# Antibody Fv variants against a DUF370 protein from Ruminococcus albus

The surface that the starting Fv covered on this DUF370 domain-containing protein combined a strand with nearby helices, mixing hydrophobic and charged side chains. All structures and outcomes here were computed, and none was tested experimentally.

Target sequence: MIAKISNDFIINTDEIRFILSCKSNSAKEIASNAKKNNTLINATKGKATKSIIVLKNNEVISSDYNPDTLFNKFSMTVNSNINDK

Starting design: VH: QVQLQESGPGLVKPSETLSLTCSVSGGSIGLRNSTWIRQPPGKGLEWVGYISDSGRTYYNPSLKSRITISVAPSKNHFSLELTSMTAADTAVYYCARSNIALSEILVYWGQGTLVTVSS VL: DIVMTQSPVSLPVTPGEPASISCNSSQSLLTSNAINFLDWYLQKPGQSPKLMIYLYSNRAFGVPDRFSGSGSGTDFTLKISRVEAEDVGVYYCMQSLQTPYTFGPGTRVDIK

Predicted starting complex, target first:
């Protein structure tokens, strides 16, 4: 389905591989590697990063929406098992 | 909240086909891969296989062509067929699913169902 | 197939003491995208497995912060800083780098 992942950024949710809290070590490692390899897409528009979204094509998006906000945008009723604390 | 439940026969005769269904309640929006895992009594976990959202299947080579995994069009249930059952196939069978945030990870598990192959 | 091993096989613990479980893979689980495809599951007595740690170091929702995962490549560790009675069960590591996905043989944690 099509959903917002920031104020001006829309994706097809079928392309999502992972949604990680910015606080996790994996999110920091993945974002750093994506920046180094020029595969990082910054969708925050200058706001603080709250989540890292990894796509199936290995592109990485930094979003100012936290994981719970993203799940609300996706109309999910399921528990995501994402720890964003 | 998402809940998974396995259903099917608890007893299968040697050489017959096992058929199990995993029912999903609490909504299927945001669920991804549909997976089967088994555990022989007193032993460890063995990955049987999964079907992706695109309908592509991935099967454990140790079970070869005996496996068929399918998902209903509604995505509210999925199934396992395992042919030519033997005593070695006696196990607790679990269904599991991933979600959009963790697409390749076994996030949700059913309670398991014991399948015994009678001698 | 990627072979997963775990040590120890059995780990008797006193409540309040730390516990450490090792998992090793026959080949690296680290991708060029900096992802370590190693997960940890706990199977409590009489229950189905439950996801504890995903992508080697991330606690699943509702998992207490006394649980931590570390490692990289072929060597991974699950630590419990202060074991509680509810932590009893069999801990399995699993690789999801390539099919067939494979579990470790399990580490049984029991209270002394």
């Amino acid at each position: 389905m099509i959903a917002k992942i920031s104020n001006d950024f829309i994706i097809n949710t079928d392309e999502i591989r992972f949604i990680l809290s910015c606080k996790s070590n994996s999110a920091k490692e993945i974002a750093s590697n994506a920046k180094k390899n020029n595969t990082l897409i910054n969708a925050t528009k200058g706001k603080a990063t709250k989540s890292i979204i990894v796509l199936k094509n290995n592109e990485v998006i930094s979003s100012d929406y936290n994981p719970d906000t993203l799940f609300n945008k996706f109309s999910m009723t399921v528990n995501s098992n994402i720890n964003d604390k | 909240q998402v809940q998974l439940q396995e259903s099917g026969p608890g007893l299968v005769k040697p050489s017959e086909t096992l058929s199990l269904t995993c029912s999903v309640s609490g909504g299927s929006i945001g669920l991804r891969n549909s997976t089967w895992i088994r555990q022989p009594p007193g032993k460890g976990l063995e990955w049987v296989g999964y079907i992706s959202d695109s309908g592509r299947t991935y099967y454990n080579p140790s079970l070869k062509s005996r496996i068929t995994i399918s998902v209903a069009p509604s995505k509210n249930h999925f199934s396992l067929e395992l042919t030519s059952m033997t005593a070695a196939d006696t196990a607790v069978y679990y269904c599991a699913r991933s979600n959009i945030a963790l697409s390749e990870i076994l996030v949700y598990w059913g309670q398991g169902t014991l399948v015994t192959v009678s001698s | 197939d990627i072979v997963m091993t775990q040590s120890p096989v059995s780990l008797p613990v006193t409540p309040g003491e730390p516990a450490s479980i090792s998992c090793n893979s026959s080949q690296s689980l680290l991708t060029s995208n900096a992802i370590n495809f190693l997960d940890w599951y706990l199977q409590k007595p009489g229950q189905s497995p439950k996801l504890m740690i995903y992508l080697y170091s991330n606690r699943a929702f509702g998992v207490p912060d006394r649980f931590s995962g570390s490692g990289s490549g072929t060597d991974f560790t699950l630590k419990i800083s202060r074991v509680e009675a509810e932590d009893v069960g069999v801990y399995y590591c699993m690789q999801s780098l390539q099919t067939p996905y494979t579990f470790g043989p399990g580490t049984r944690v029991d209270i002394k």

Binder residues carry the prefix H: (heavy chain) or L: (light chain), and unprefixed residues belong to the target. Numbering is sequential along each chain.

In the starting model, CDR-H3 hydrogen-bonded to the target's backbone at R17 and I19, while the light chain covered F18 and the helix bearing S26 and E29. Each variant was made from, and compared with, the best design so far, called the working design.

## H:G30F and H:A101G

As a variant of the working design, H:G30F with H:A101G was predicted to be a much weaker binder. H:G30 in CDR-H1 had only grazed M76, while H:A101 in CDR-H3 had made a backbone hydrogen bond with I19 and rested against I19 and F71. The pair added a ring and removed a methyl group, but the variant could not be placed reliably, so the cause was unclear.

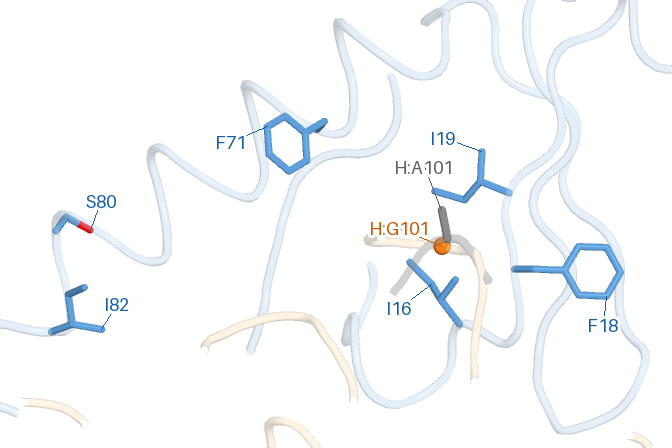
H:A101G near I19 and F71, with the old side chain in gray, the new one in orange and target residues in blue. The close-ups each come from a single predicted structure, whose polar contacts are dashed; the text goes by what most predictions agree on, which may be fewer bonds.

## H:N99A and L:F37L

The H:N99A, L:F37L variant showed greatly reduced predicted binding, and its position on the target was uncertain. L:F37 in CDR-L1 had lain against R17 and F18, which a smaller leucine may have covered poorly. H:N99 had no steady target contact, though it could have supported the shape of CDR-H3.

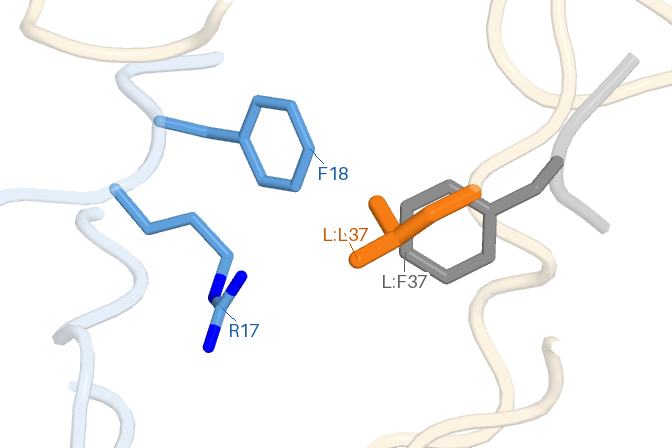
L:F37L beside R17 and F18.

## H:E104W and L:F61T

H:E104W with L:F61T, compared with the working design, produced far looser modelled binding and no dependable binding mode. H:E104 in CDR-H3 had formed a salt bridge with R17, which neutral tryptophan cannot make. Threonine also removed the CDR-L2 ring that had touched N79 and N81. Either loss could have mattered.

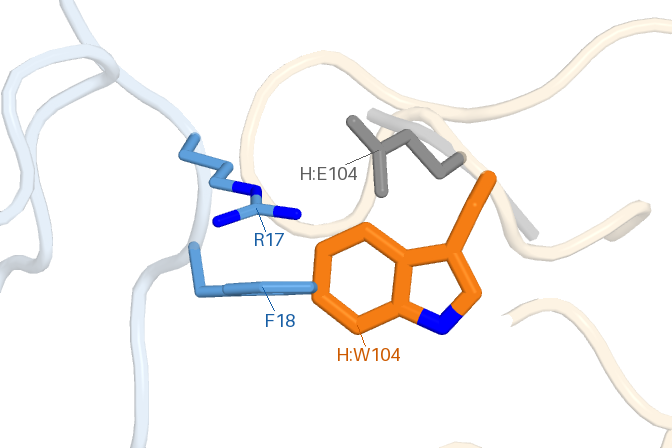
H:E104W near R17 and F18, with the variant laid onto the earlier design's pose.

## H:G27F and H:Y108L

The pair H:G27F and H:Y108L was flagged as probably binding far more loosely than the working design. H:G27 had no consistent target contact, and H:Y108 had merely brushed V78 and S80. These marginal contacts did not explain the result, and the variant had no trustworthy model to examine.

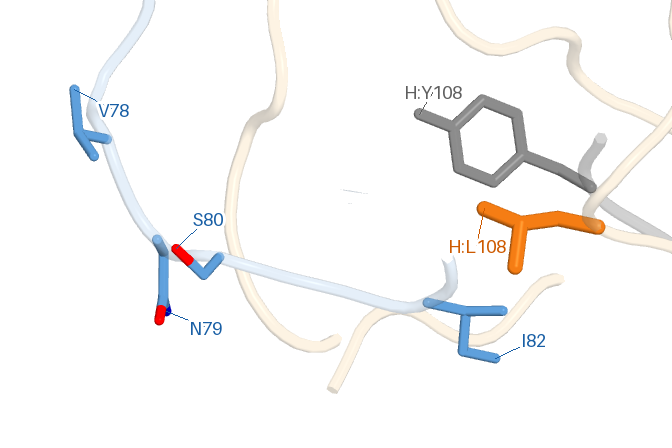
H:Y108L near V78, N79, S80 and I82.

## H:I29T and H:L102V

According to the prediction, the H:I29T, H:L102V variant bound far worse than the working design. H:I29 in CDR-H1 had skimmed F74, S75, M76 and V78, and H:L102 in CDR-H3 had leaned on I82. Both replacements were smaller and threonine was more polar, so reduced hydrophobic contact was a possible cause, though the complex was too uncertain to confirm it.

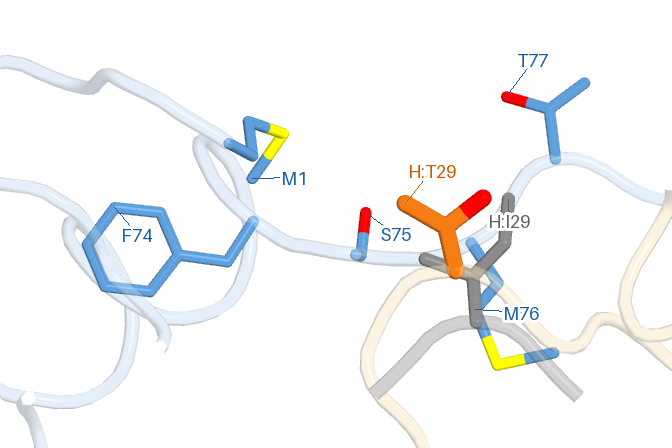
H:I29T near F74, S75 and M76.

## H:I29L and L:N58V

As a variant of the working design, H:I29L with L:N58V was expected to be a far weaker binder. L:N58 in CDR-L2 had hydrogen-bonded to S24 and S26, whereas valine only grazed S26. H:L29 kept just a faint contact with S75. The binder shifted, and the backbone of L:S32 lost its hydrogen bond to the target's N33. Putting a nonpolar group beside the serines plausibly contributed.

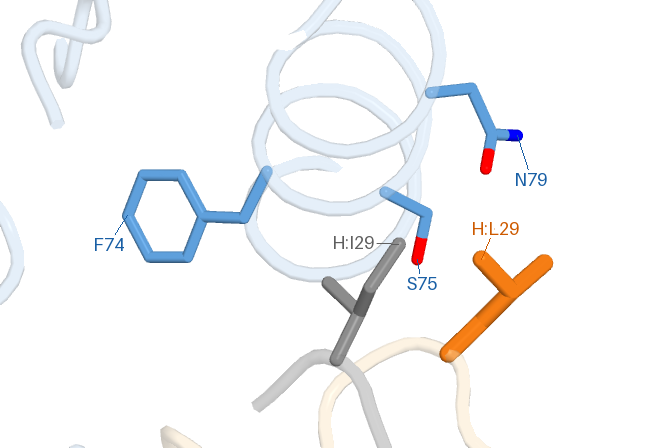
H:I29L near F74, S75 and N79.

## H:I29R and L:N36Q

The H:I29R, L:N36Q variant showed sharply reduced computed binding and could not be positioned with confidence. Arginine introduced a charge where H:I29 had lightly touched the largely hydrophobic stretch around F74 and V78. L:N36 in CDR-L1 had made no steady contact, so any effect of lengthening it went unexplained.

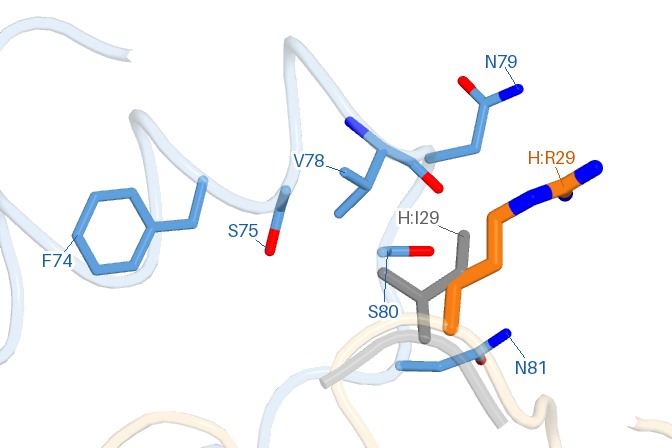
H:I29R near F74, S75 and V78.

## H:A101G and L:N33Q

H:A101G with L:N33Q, compared with the working design, produced tighter predicted binding. H:G101 kept the backbone hydrogen bond with I19 but gave up alanine's packing against I19 and F71. L:Q33 in CDR-L1 still lay against the target's N58, without asparagine's hydrogen bond to it.

The binder settled differently: H:L102 reached F71, L:Y56 met S26, and L:S57 hydrogen-bonded to the S26 backbone, while H:R32 lost its bond to the T13 backbone. The gain may therefore have come from this repositioning. H:A101G had fared badly alongside H:G30F, so its partner evidently mattered. This variant became the working design.

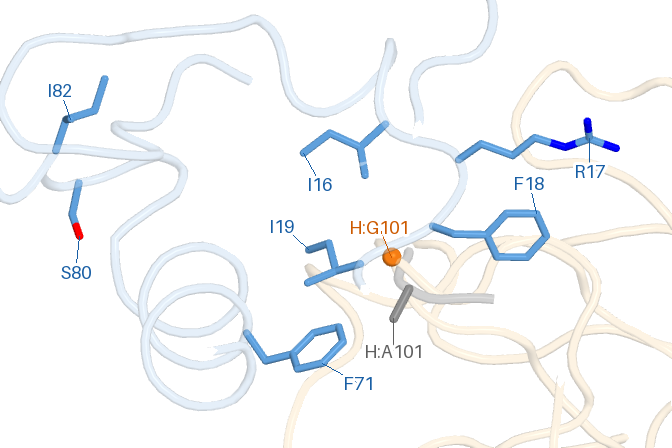
H:A101G near F18, I19 and F71.

## H:I100T and H:L102P

The pair H:I100T and H:L102P was flagged as probably far looser in binding than the new working design, with no reliable placement. H:I100 had sat against T13 and F74, and H:L102 against F71. Threonine offered less hydrophobic surface, and proline may have distorted CDR-H3 between the residues that paired with the target's strand.

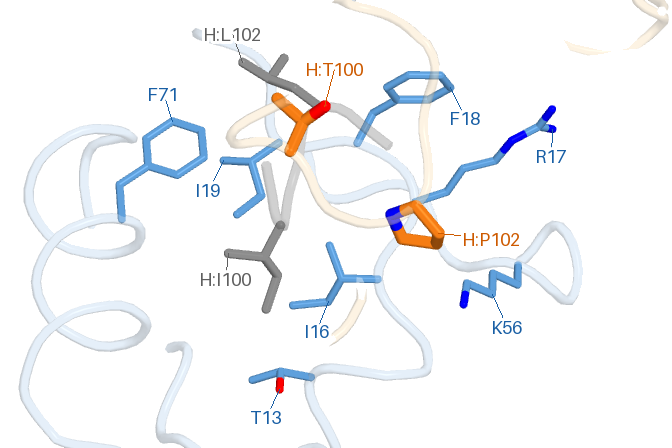
H:I100T and H:L102P near T13, I19 and F71, with the variant laid onto the earlier design's pose.

## H:I29R and L:Q33N

According to the prediction, the H:I29R, L:Q33N variant bound much worse than the working design. H:R29 touched M1 and S75 in place of isoleucine's contact with V78. The restored L:N33 regained its hydrogen bond to the target's N58, but the binder moved and lost the recently gained contacts of H:L102, L:Y56 and L:S57. This suggested that glutamine supported the better arrangement, although the arginine could equally have disturbed it.

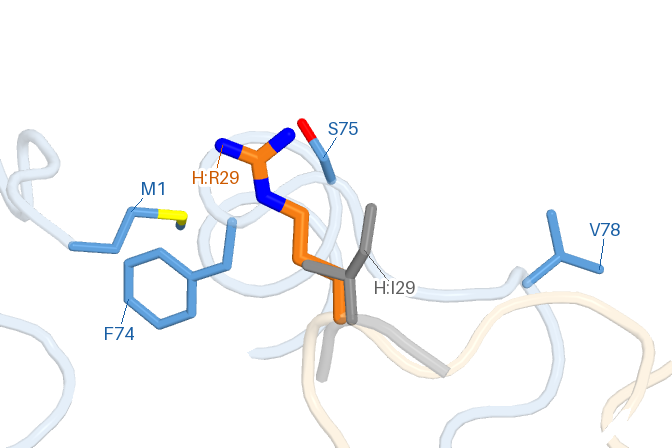
H:I29R near M1, S75 and V78.

## H:R32S and H:I100Y

As a variant of the working design, H:R32S with H:I100Y was modelled as a much weaker binder. H:R32 in CDR-H1 had been forming a salt bridge with D14, which serine could not replace. Tyrosine may also have been too bulky for the space H:I100 filled by T13 and F74. The variant's orientation remained unresolved.

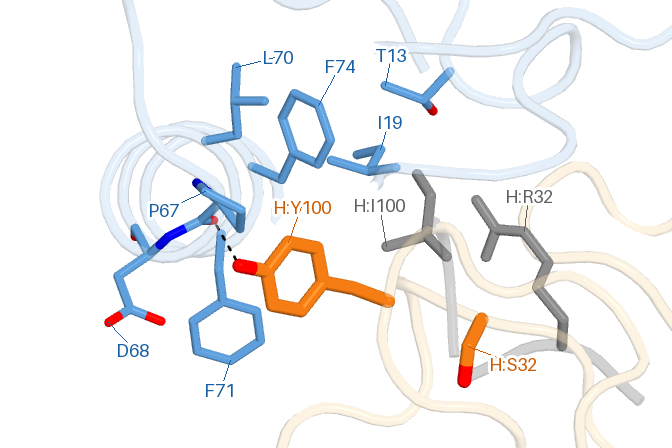
H:I100Y and H:R32S near T13, F71 and F74.

## H:E104R and L:L55Y

The H:E104R, L:L55Y variant showed greatly reduced predicted binding and yielded no credible complex. Arginine replaced the salt-bridge partner of R17 with a like charge, which would be expected to repel it. In CDR-L2, tyrosine may have crowded the spot where L:L55 had rested on F18.

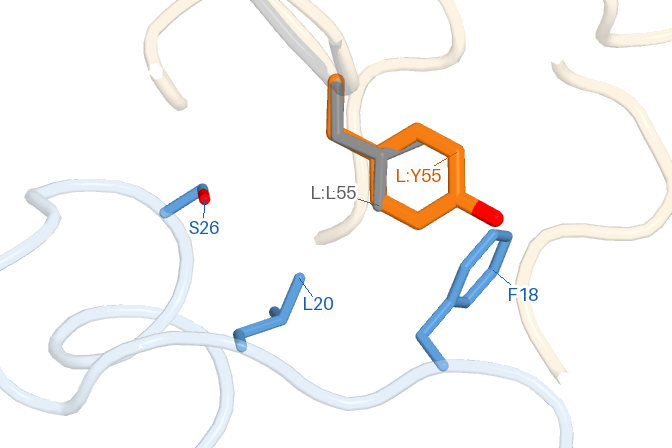
L:L55Y near F18, L20 and S26, with the variant laid onto the earlier design's pose.

## H:G101Y and L:S57Q

H:G101Y with L:S57Q, compared with the working design, produced far looser computed binding and an uncertain placement. H:G101 had been bonded backbone to backbone with I19, probably leaving little room for a ring. L:S57 in CDR-L2 had hydrogen-bonded to both the side chain and backbone of S26, a close fit that the longer glutamine might not reproduce.

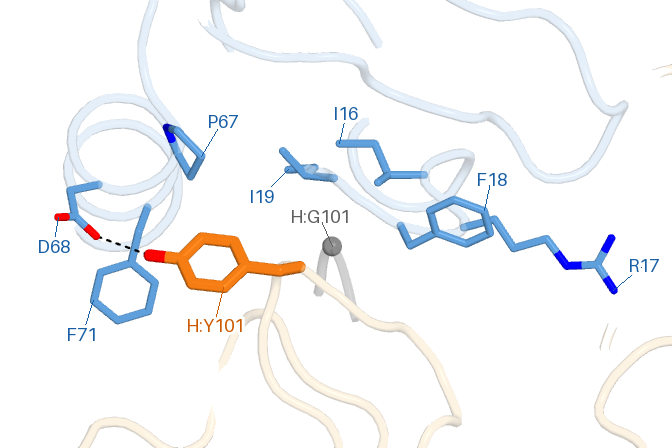
H:G101Y near F18, I19 and F71.

## H:E104S and L:A34G

The pair H:E104S and L:A34G was flagged as probably binding much more loosely than the working design. Serine removed the charge that had paired with R17, and glycine removed the CDR-L1 methyl group that had touched E29 and N33 of the target. No dependable model emerged. As with tryptophan and arginine, losing the carboxylate at H:104 was a plausible cause.

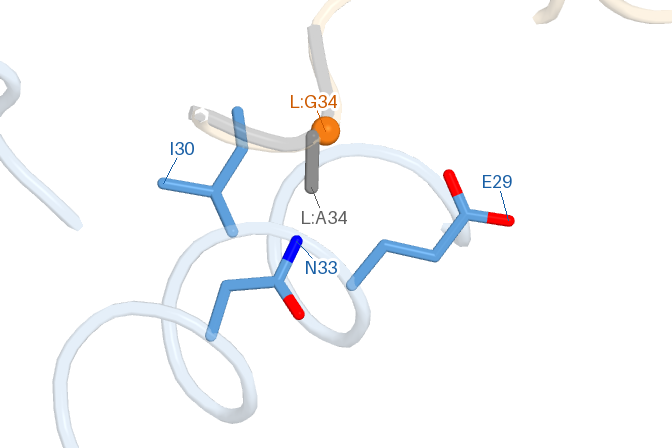
L:A34G near the target's E29, I30 and N33.

## H:G30F and L:F37M

According to the prediction, the H:G30F, L:F37M variant bound better than the working design. H:F30 lay against F74 and S75, where glycine had made no steady contact. L:M37 kept phenylalanine's contact with F18 but not with R17. Elsewhere, H:I100 reached F71 and L:I35 reached F18, while H:L102 left F71 and L:S57 lost its bond to the S26 backbone.

The new ring probably buried more hydrophobic surface, and flexible methionine may have fitted around F18 where branched leucine could not. The earlier, poorly ranked variant with H:F30 and H:G101 had lacked L:Q33 and L:M37, so the light chain appeared to matter. Both mutations were carried into the working design.

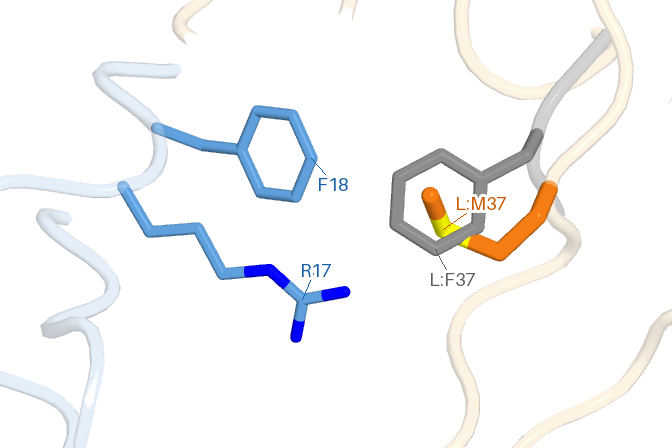
L:F37M beside R17 and F18.

## H:R32Q and H:G101P

As a variant of the working design, H:R32Q with H:G101P was predicted to be a far weaker binder, and its position was unreliable. H:R32 had by then only brushed T13 and D14, whereas H:G101 still held its backbone hydrogen bond with I19. Proline lacks a backbone NH and restricts the chain, making it the likelier cause.

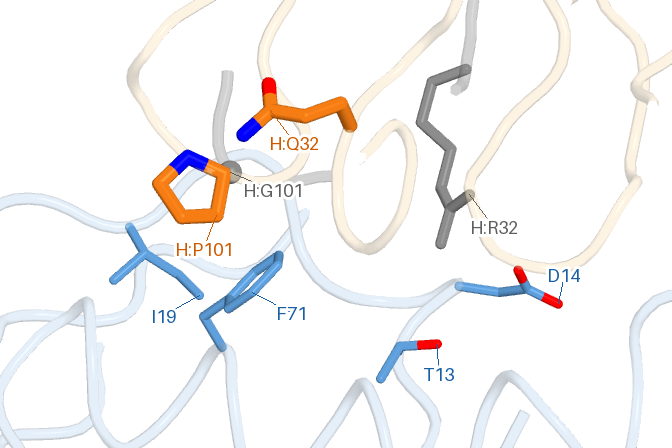
H:G101P and H:R32Q near T13, D14, I19 and F71.

## The final design and what the target favored

The best design carried H:G30F, H:A101G, L:N33Q and L:F37M. It was predicted to bind far better than the starting design, with a confidently modelled interface.

Final design: VH: QVQLQESGPGLVKPSETLSLTCSVSGGSIFLRNSTWIRQPPGKGLEWVGYISDSGRTYYNPSLKSRITISVAPSKNHFSLELTSMTAADTAVYYCARSNIGLSEILVYWGQGTLVTVSS VL: DIVMTQSPVSLPVTPGEPASISCNSSQSLLTSQAINMLDWYLQKPGQSPKLMIYLYSNRAFGVPDRFSGSGSGTDFTLKISRVEAEDVGVYYCMQSLQTPYTFGPGTRVDIK

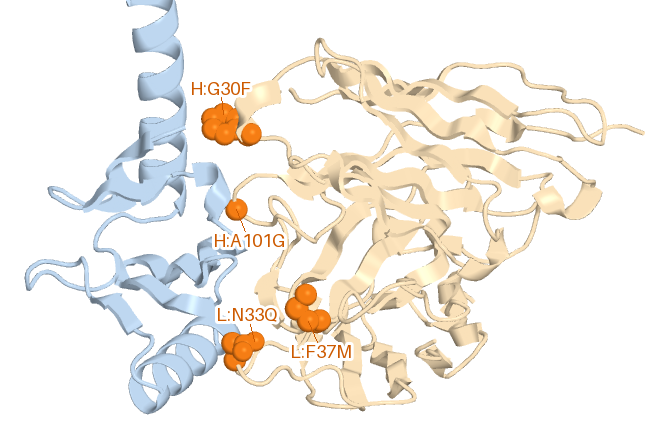
The whole final complex, with the target in pale blue, the binder in pale orange and side chains that differ from the start as orange spheres.

Mutations always came in pairs, so preferences at single positions remain inferences. The predictions favored a CDR-H3 that paired with the target's strand, with a small residue at H:101 bonding to I19, H:S103 bonding to R17, and an acidic H:104 opposite the R17 side chain.

They also favored hydrophobic cover on both sides. H:I105, L:I35, L:M37 and L:L55 surrounded F18, while H:I29, H:F30 and H:I100 covered F71, F74 and V78 between them. Polar groups suited the edges, where L:N58 bonded to S24 and S26, L:Y56 bonded to E29, and H:D53 paired with K56 despite lying near D14. L:Q33 rested against the target's N58.

The predictions argued against losing the charge at H:104, placing proline at H:101 or H:102, putting tyrosine at H:100, H:101 or L:55, replacing H:I29, and making L:58 nonpolar.